The target is inosine-5'-monophosphate dehydrogenase, an enzyme of guanine nucleotide synthesis. The site combines an extended loop, a helical face and neighbouring strands, with hydrophobic patches bordered by acidic side chains.

Target sequence, which may cover only part of the enzyme: MYGTPHTVSDVMTTTVAAVGRRAPFKELVEMMQDWQVSAVPVIEGEGRVVGVVSEADLLPKEELRDDPSDDYRRLRPPSDLAKGEAITAGDLMSSPAVTVRADATLAEAARTMARARVKRLPVVDETGMLEGVVSRADLLKVFLRGDREIQEEVRREIVTPLFPPPDSAVELRVEDGVVTVLGRVRDTSLVPVAARLVRAVEGVVDVRFDLAAGQRAAHV

The binder is a 123-residue nanobody that starts as: EVQVVESGGGLVQPGGSLRLSCAASGFTSGAIILFVAWYRQAPGNQHERVAIIQGKSVTDYPDSVKGRFTISRDNAKNTGYLQMNSLKSEDTAVYYCARPRPGGPFDEDNDYWGQGTQVTVSS

Predicted complex (target, then binder):
């Protein structure tokens, strides 16, 4: 049977600091400086994640080289002070938060970060309660895993069981975590299953199948 | 500067209960720190972790206290608690609360610790 791949829970930071929805702008800036983070989860109740405030959410985006009109697109935190209220985490946060489960694979977390264009994800349980934070830095150790080690695991745990010789003739190549499976296989219906399993292997960035001779016209 | 103060220790008979508190100050105003750990040390022994809570759903206890000790946290007060029930003489120790250092991963050797609170269980 396949071994259990590493999960987000194996690498996540559990000493996470968060803020409530009503946290004012000044406390968010102080939090990011003190905790040396570029994003802070926003929680409510006993820890339900409702959003994330990033440094990008705190900074004016187009305050330089804009039209001389000073009423346009300018972020002015004092506008809420004129009403006796400060701008809060609830006002600034990205919502809903993009999150990941603690039992997700590291590869799944990396893909989620890439799709959402974020470098950190809140880690939540099945009810949305904050358990930790995982960053790209937390995942980097996994992606430095040697290509030879990845190749040996993929061959042993996936390719040999699903595509055993002599009925299949499969070559594996691994470069920078990209697995390429070349050759002939008897049963192409197993390729989607193999692809999913390979993507779950620690250190794998992507999998490609090159079945140039994978059908009946196979040659020697 | 972060300071951790444990309280709630004392003398109690076997089978009794105590609730320890872990007050922390000096974290950034408005920060909600979801991590608390409790350790204990009897004379001549190394520190033993007796409870950890991280987030809502992740608590952990060694077998020696499982079922008898319950860790909890009050986010509004930034305070951790350890409810200790069915106390035994072997629970006699100084109890310490650990809170995380800002800007880094959990490191129980480098976390903030208080001076401890004595728990003595004797008949």
């Amino acid at each position: 049977m396949y071994g259990t791949p590493h999960t987000v829970s194996d690498v996540m930071t559990t000493t996470v600091a968060a803020v409530g929805r009503r946290a004012p702008f000044k406390e968010l800036v102080e939090m990011m400086q003190d905790w040396q983070v570029s994003a802070v989860p926003v929680i409510e109740g006993e820890g339900r994640v409702v959003g994330v405030v990033s440094e990008a959410d705190l900074l004016p985006k187009e305050e330089l080289r804009d039209d001389p009109s000073d009423d346009y697109r300018r972020l002015r935190p004092p506008s809420d002070l004129a009403k006796g209220e400060a701008i809060t985490a609830g006002d600034l946060m990205s919502s809903p938060a993009v999150t990941v489960r603690a039992d997700a694979t590291l590869a799944e977390a990396a893909r989620t970060m890439a799709r959402a264009r974020v470098k950190r994800l809140p880690v939540v349980d099945e009810t949305g309660m904050l358990e930790g934070v995982v960053s790209r830095a937390d995942l980097l150790k996994v992606f430095l895993r040697g290509d030879r080690e990845i190749q040996e695991e993929v061959r042993r745990e996936i390719v040999t069981p699903l595509f055993p010789p002599p009925d299949s003739a499969v070559e594996l190549r691994v470069e920078d975590g990209v697995v390429t499976v070349l050759g002939r296989v008897r049963d192409t219906s197993l390729v989607p299953v193999a692809a999913r399993l390979v993507r779950a292997v620690e250190g794998v960035v992507d999998v490609r199948f090159d079945l140039a001779a994978g059908q009946r016209a196979a040659h020697v | 500067e972060v300071q951790v103060v444990e309280s709630g220790g004392g003398l109690v008979q076997p089978g009794g209960s105590l609730r320890l508190s872990c007050a922390a100050s000096g974290f950034t105003s408005g920060a909600i720190i979801l991590f608390v750990a409790w350790y204990r040390q009897a004379p001549g022994n190394q520190h033993e972790r007796v409870a950890i809570i991280q987030g809502k759903s992740v608590t952990d206890y060694p077998d020696s206290v499982k079922g008898r000790f319950t860790i909890s946290r009050d986010n509004a007060k930034n305070t951790g608690y350890l409810q200790m029930n069915s106390l035994k003489s072997e629970d006699t120790a100084v109890y310490y609360c650990a809170r995380p250092r800002p800007g880094g991963p959990f490191d129980e050797d480098n976390d903030y610790w208080g001076q401890g609170t004595q728990v003595t269980v004797s008949s």

Numbering runs sequentially along each chain, without an antibody scheme. Every structure and every verdict on binding here comes from computation, not experiment.

The nanobody's first binding loop, CDR1, lies against target Glu27, Met31 and Trp35 on the helical face and follows the target loop from Thr14 to Val19. CDR2 reaches target Thr14 and Glu131, while CDR3 meets target Thr15 and Trp35. Each variant is built from and compared with the reference, meaning the best design so far.

## Variant 1: positions 29 and 34

The swaps are p.Ser29Thr + p.Leu34Arg. In the starting design, binder Ser29 hydrogen-bonds to target Glu27, and binder Leu34 rests against target Ile43 and Leu130.

The variant ranks worse, so the starting design remains the reference. It cannot be placed reliably on the target, leaving no new contacts to read. A charged arginine would plausibly be costly in a hydrophobic patch, but this pair cannot show which swap is responsible.

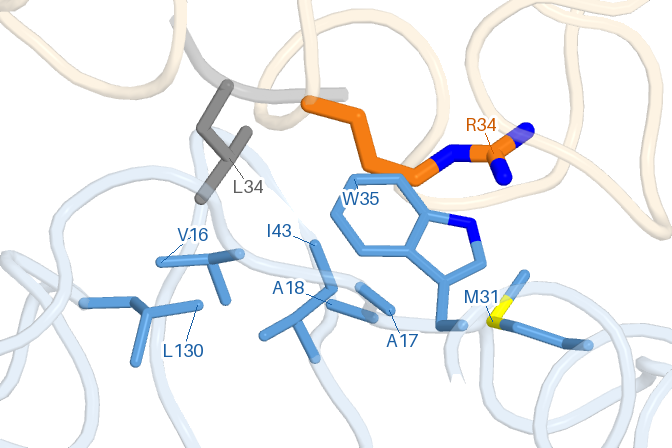
The p.Leu34Arg swap near target Val16, Ile43 and Leu130, with the old side chain in gray, the new one in orange and target residues in blue. Each close-up shows one of several predicted models, with close polar atoms joined by dashes; the text follows the consensus of the predictions, so the two can differ.

## Variant 2: position 32

Binder Ile32, changed by p.Ile32Phe, does two jobs. Its backbone hydrogen-bonds to that of target Ala18, and its side chain nestles among target Ala18, Val19 and Ile43.

Phenylalanine ranks worse and is dropped. The model gives no dependable arrangement of the complex. Both residues are hydrophobic, so shape is the likely problem: a broad, rigid ring may not fit where the two backbones must come close.

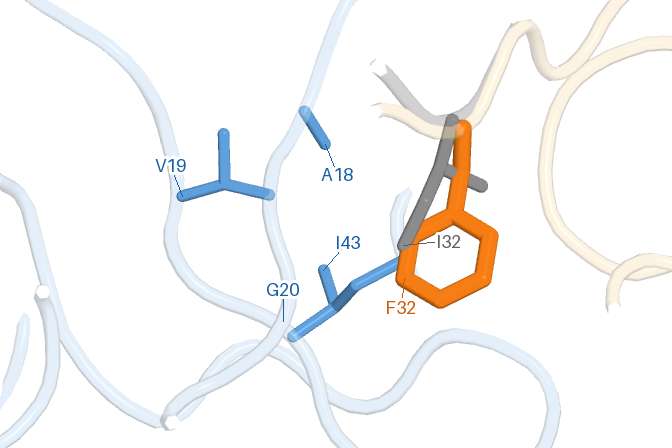
The p.Ile32Phe swap beside target Ala18, Val19, Gly20 and Ile43.

## Variant 3: position 29

Here p.Ser29Thr appears alone, replacing the binder serine that hydrogen-bonds to target Glu27.

It ranks worse, and serine stays. Again the binder's placement is uncertain. Threonine keeps the hydroxyl, but its extra methyl may crowd the loop or turn that hydroxyl away. This swap is enough to cause a decline, so variant 1 tells us little about arginine at binder position 34.

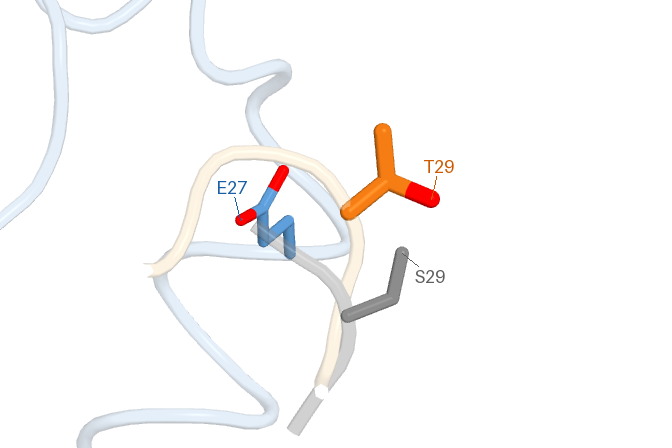
The p.Ser29Thr swap next to target Glu27.

## Variant 4: position 30

With p.Gly30Ser, a side chain is added where the binder's glycine only grazes target Ala18, Val19 and Glu27.

The result ranks better and becomes the reference. Binder Ser30 sits against target Ala23 and Glu27, hydrogen-bonding to the glutamate through both backbone and side chain. Nearby, binder Thr28 trades contact with target Glu30 for Glu27, while binder Phe106 leaves target Thr15. The gain probably comes from a small donor that fills spare room and gives the carboxylate a partner.

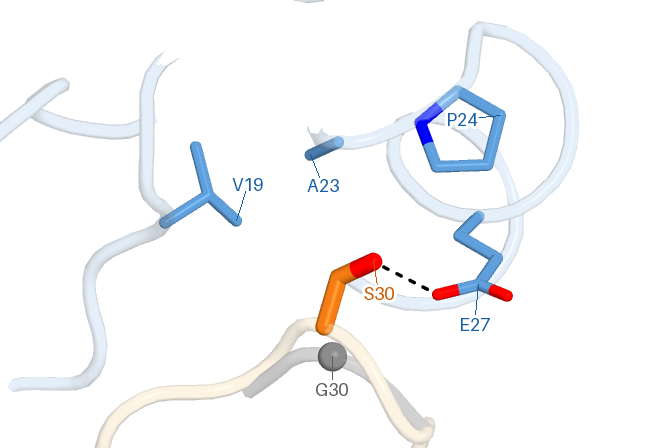
The p.Gly30Ser swap among target Val19, Ala23, Pro24 and Glu27.

## Variant 5: positions 56 and 58

CDR2 receives p.Lys56Gly + p.Val58Lys. In the reference, binder Lys56 leans on target Met129 and shares a backbone hydrogen bond with target Leu130. Binder Val58 hardly reaches target Glu131.

Together the swaps rank better, and both are carried forward. Binder Gly56 keeps the backbone bond and Lys58 forms a salt bridge with target Glu131, although binder Ile32 loses its packing against target Ala18. The charge pair is an appealing explanation, and glycine may also ease the turn, but their contributions cannot be separated.

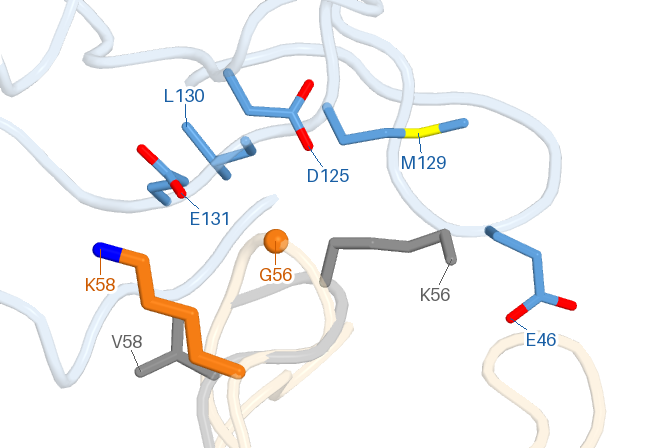
The p.Lys56Gly + p.Val58Lys swaps with target Glu46, Met129, Leu130 and Glu131.

## Variant 6: positions 33 and 55

This variant carries p.Ile33Leu + p.Gly55Pro. Binder Ile33 contacts target Ala17 and Trp35, whereas binder Gly55 only brushes target Leu130 and Glu131.

It ranks better and takes over as the reference. Binder Leu33 retains only the tryptophan contact, and Pro55 settles against target Thr14 and Glu131. Elsewhere, binder Ile32 regains its packing with target Ala18, and binder Arg101 now lies against target Trp35 and hydrogen-bonds to the backbone of target Asp34. Proline may stiffen CDR2 while adding contact surface, and leucine may let the loops fit more closely around the tryptophan. Either or both could account for the gain.

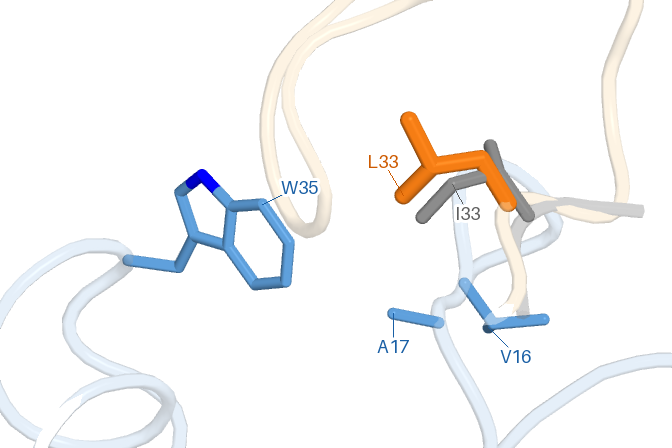
The p.Ile33Leu swap facing target Val16, Ala17 and Trp35.

## Variant 7: positions 32 and 33

Neighbouring isomers trade places in p.Ile32Leu + p.Leu33Ile. Beforehand, binder Ile32 touches target Ala18, Val19 and Ile43, and binder Leu33 touches target Trp35.

The exchange ranks worse, leaving the reference unchanged. Both positions keep their partners, the backbone bond to target Ala18 survives, and binder Leu34 even gains contact with target Ile43. The contacts therefore do not explain the decline, though the altered branching may fit less comfortably.

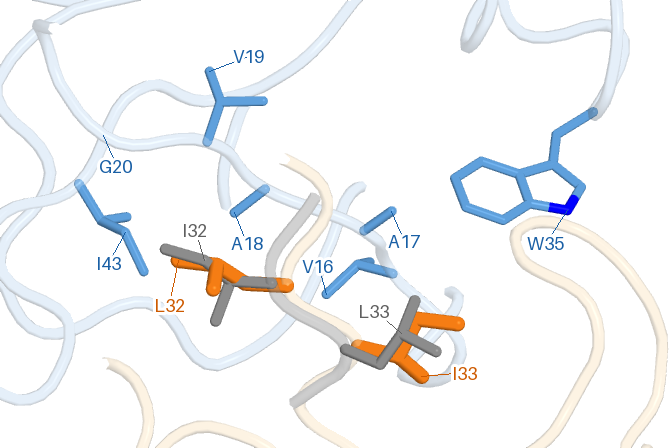
The p.Ile32Leu + p.Leu33Ile swaps alongside target Ala18, Val19, Trp35 and Ile43.

## Variant 8: position 56

The swap p.Gly56Ile puts a branched side chain on the binder residue whose backbone hydrogen-bonds to that of target Leu130.

This ranks far worse, so glycine is kept. Isoleucine touches target Met129, Leu130 and Glu131, but the backbone bond is gone. Binder Ala31 and Arg101 also lose target Trp35, although binder Pro100 gains it, and Arg101 loses its bond to target Asp34. Lysine at position 56 allowed the backbone bond, so a side chain is not forbidden. More likely, branching close to the backbone distorts the turn and shifts the binder.

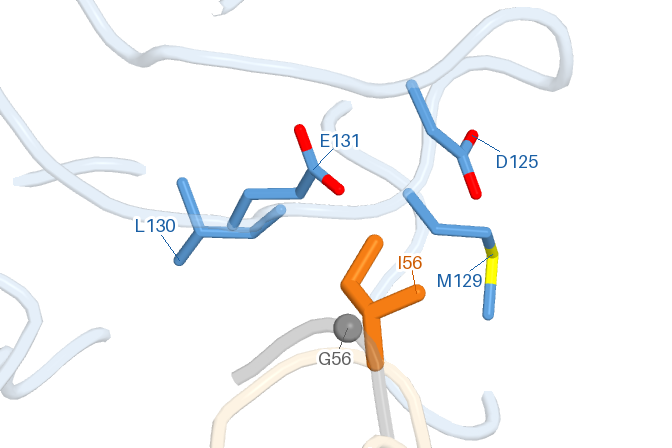
The p.Gly56Ile swap near target Asp125, Met129, Leu130 and Glu131.

## Variant 9: position 35

In p.Phe35Gln, a polar amide replaces the binder ring that rests on target Thr14.

The variant ranks about the same, and the reference keeps phenylalanine. Glutamine contacts target Thr15 instead, while binder Arg101 lets go of target Asp34 and Trp35. An aromatic ring seems dispensable beside these threonines, and the arginine's contacts may not be decisive on their own.

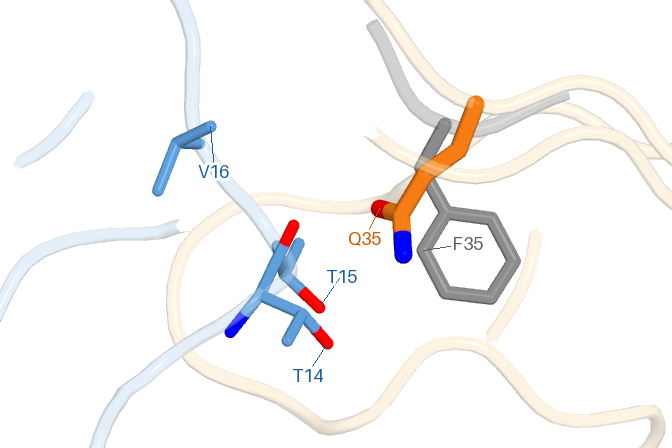
The p.Phe35Gln swap by target Thr14, Thr15 and Val16.

## Variant 10: positions 32 and 100

The pair p.Ile32Val + p.Pro100Thr alters binder Ile32, which sits against target Ala18, Val19 and Ile43, and binder Pro100, which meets target Thr15.

Ranking far worse, it is set aside. Binder Val32 keeps the backbone bond to target Ala18 but loses the hydrophobic contacts, while binder Thr100 still touches target Thr15. Binder Thr28 leaves target Glu27 and Glu30, and target Asp34 gains contact with binder Phe27 but loses its bond to binder Arg101. Valine is probably too short for its patch, although removing proline could also loosen CDR3.

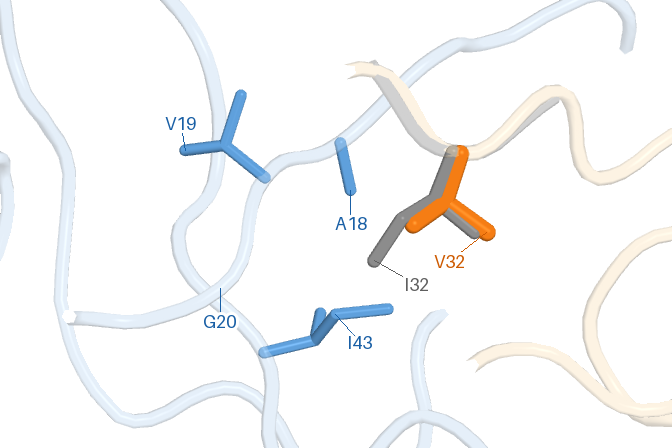
The p.Ile32Val swap opposite target Ala18, Val19, Gly20 and Ile43.

## Variant 11: positions 56 and 102

Aromatic rings enter two loops with p.Gly56His + p.Pro102Phe. Binder Gly56 pairs with the backbone of target Leu130, and binder Pro102 tucks against target Ala17 and Trp35.

The combination ranks far worse and is not kept. No trustworthy placement emerges. Both sites hold compact residues with unusual backbone preferences, so either ring might crowd the interface or reshape its loop.

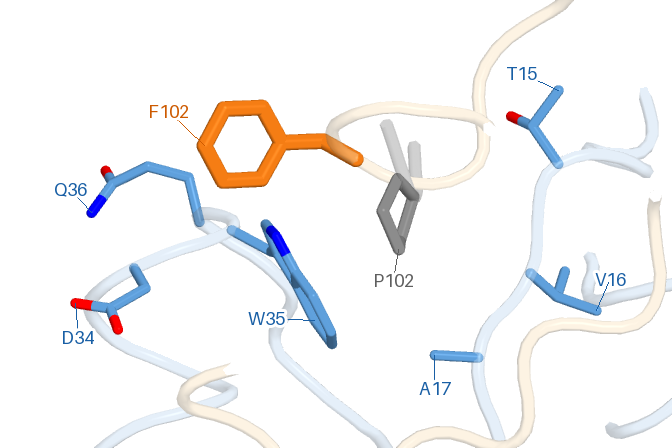
The p.Pro102Phe swap near target Ala17, Asp34 and Trp35, with the variant laid onto the reference's pose.

## Variant 12: positions 102 and 104

Both swaps in p.Pro102Met + p.Gly104Glu fall in CDR3. Binder Pro102 contacts target Ala17 and Trp35, and the backbone of binder Gly104 hydrogen-bonds to target Thr15.

The reference holds, as this variant ranks far worse. Methionine keeps proline's partners and adds target Val16, and glutamate preserves the backbone bond. The losses lie elsewhere: binder Leu33 and Arg101 come away from target Trp35, and binder Thr28 from target Glu30. One or both swaps may change the loop's shape enough to disturb the cluster around the tryptophan.

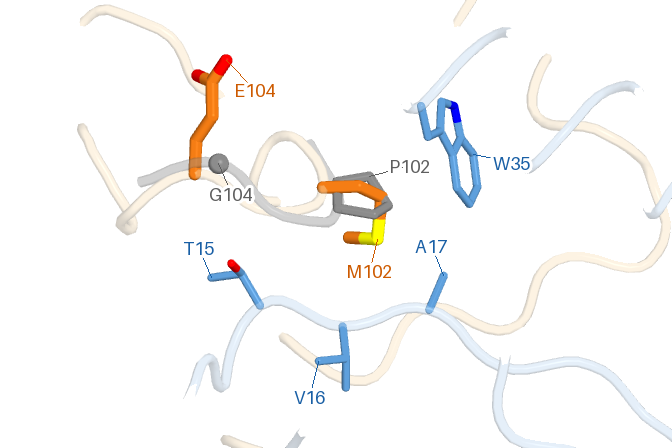
The p.Pro102Met + p.Gly104Glu swaps with target Thr15, Val16, Ala17 and Trp35.

## Variant 13: position 30

Binder Ser30 touches target Ala23 and hydrogen-bonds to target Glu27. The swap p.Ser30Val makes it hydrophobic.

Valine ranks far worse, and serine remains. The new side chain contacts target Ala23, Glu27 and Met31, but the position's hydrogen bonds vanish. So do those from the side chain of binder Ser29 to target Glu27 and from binder Arg101 to target Asp34. With serine outranking both glycine and valine, the position appears to reward a small hydrogen-bond donor more than bulk.

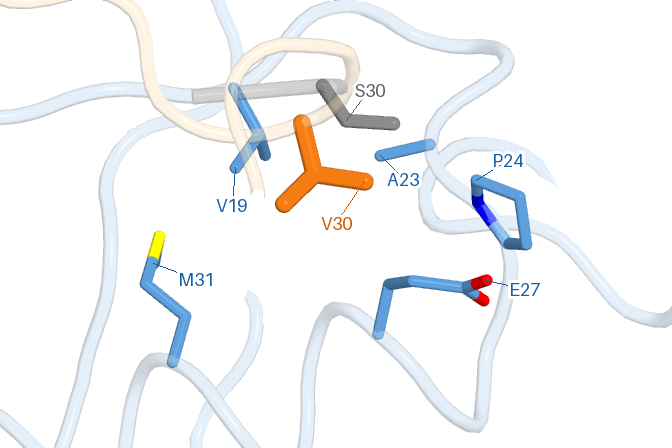
The p.Ser30Val swap amid target Ala23, Glu27 and Met31.

## Variant 14: positions 55 and 56

The swaps p.Pro55Tyr + p.Gly56Tyr change the CDR2 turn, where proline lies against target Thr14 and Glu131 and glycine bonds to the backbone of target Leu130.

This design ranks far worse, and neither tyrosine is retained. Its position on the target cannot be modelled with confidence. Adjacent large rings probably disrupt the compact turn, though the blame cannot be divided between them.

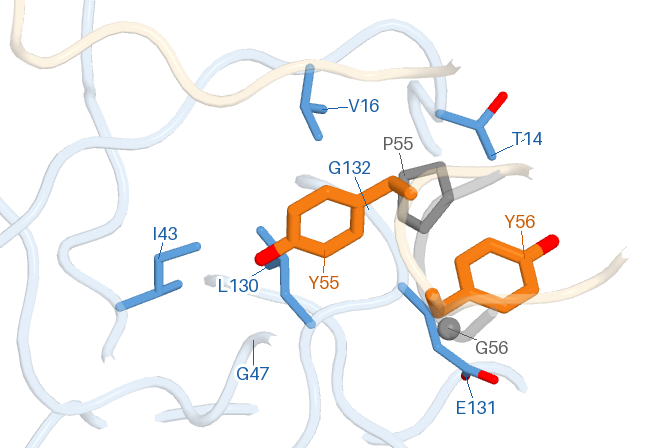
The p.Pro55Tyr + p.Gly56Tyr swaps near target Thr14, Leu130 and Glu131, with the variant overlaid on the reference's pose.

## Variant 15: position 33

With p.Leu33Thr, a shorter, polar residue replaces the binder leucine that leans on target Trp35.

Threonine ranks worse, so leucine stays. It misses the tryptophan and only skims target Val16 and Ala17, and binder Gly103 loses a backbone hydrogen bond to target Thr15. Leucine and isoleucine both reach the tryptophan, which suggests that this position needs a larger hydrophobic side chain than threonine offers.

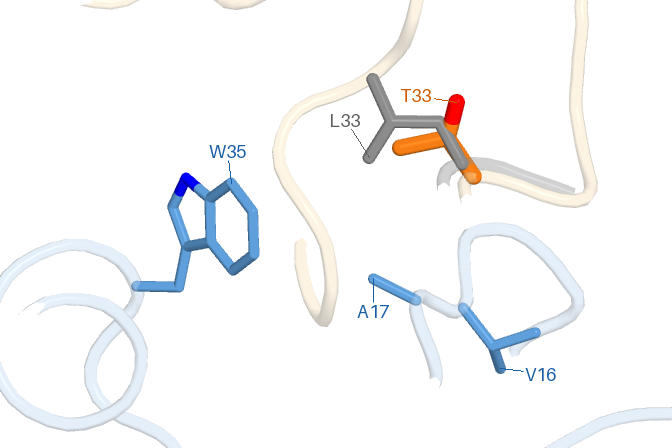
The p.Leu33Thr swap beside target Val16, Ala17 and Trp35.

## What the target favors

The best design overall is variant 6: EVQVVESGGGLVQPGGSLRLSCAASGFTSSAILLFVAWYRQAPGNQHERVAIIQPGSKTDYPDSVKGRFTISRDNAKNTGYLQMNSLKSEDTAVYYCARPRPGGPFDEDNDYWGQGTQVTVSS

It carries p.Gly30Ser + p.Ile33Leu + p.Gly55Pro + p.Lys56Gly + p.Val58Lys and ranks far better than the start. Its predicted interface is moderately confident.

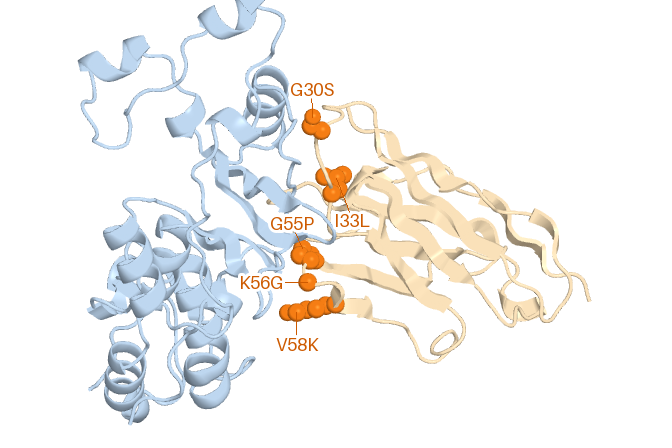
The whole final complex, with the target in pale blue, the binder in pale orange and side chains that differ from the start as orange spheres.

The predictions favor small hydroxyl donors facing target Glu27, specifically serine at binder positions 29 and 30. Next to them, they favor medium-sized aliphatic side chains: binder Ile32 against target Val19 and Ile43, and binder Leu33 against target Trp35. Binder Leu34 covers target Val16 and Leu130, though its importance is not tested alone. Binder position 35 accepts either phenylalanine or glutamine.

Backbone hydrogen bonds also carry the modelled interface, joining binder Ile32, Leu34, Gly56 and Gly103 to target Ala18, Val16, Leu130 and Thr15, respectively. The favored CDR2 has a compact Pro55–Gly56 turn and a positive Lys58 facing target Glu131, while the favored CDR3 keeps Pro100, Pro102 and Gly104. Apart from Gly56, the evidence for these CDR2 and CDR3 choices comes only from paired swaps.

The predictions argue against branching next to the backbone at binder positions 29, 30 and 56, an aromatic ring at 32 and a short polar residue at 33. Less certainly, they disfavor shortening residue 32 or putting bulky residues in the CDR2 and CDR3 turns. At this site, extra side-chain contact does not improve predicted binding when it costs the hydrogen bonds to target Glu27 or Leu130.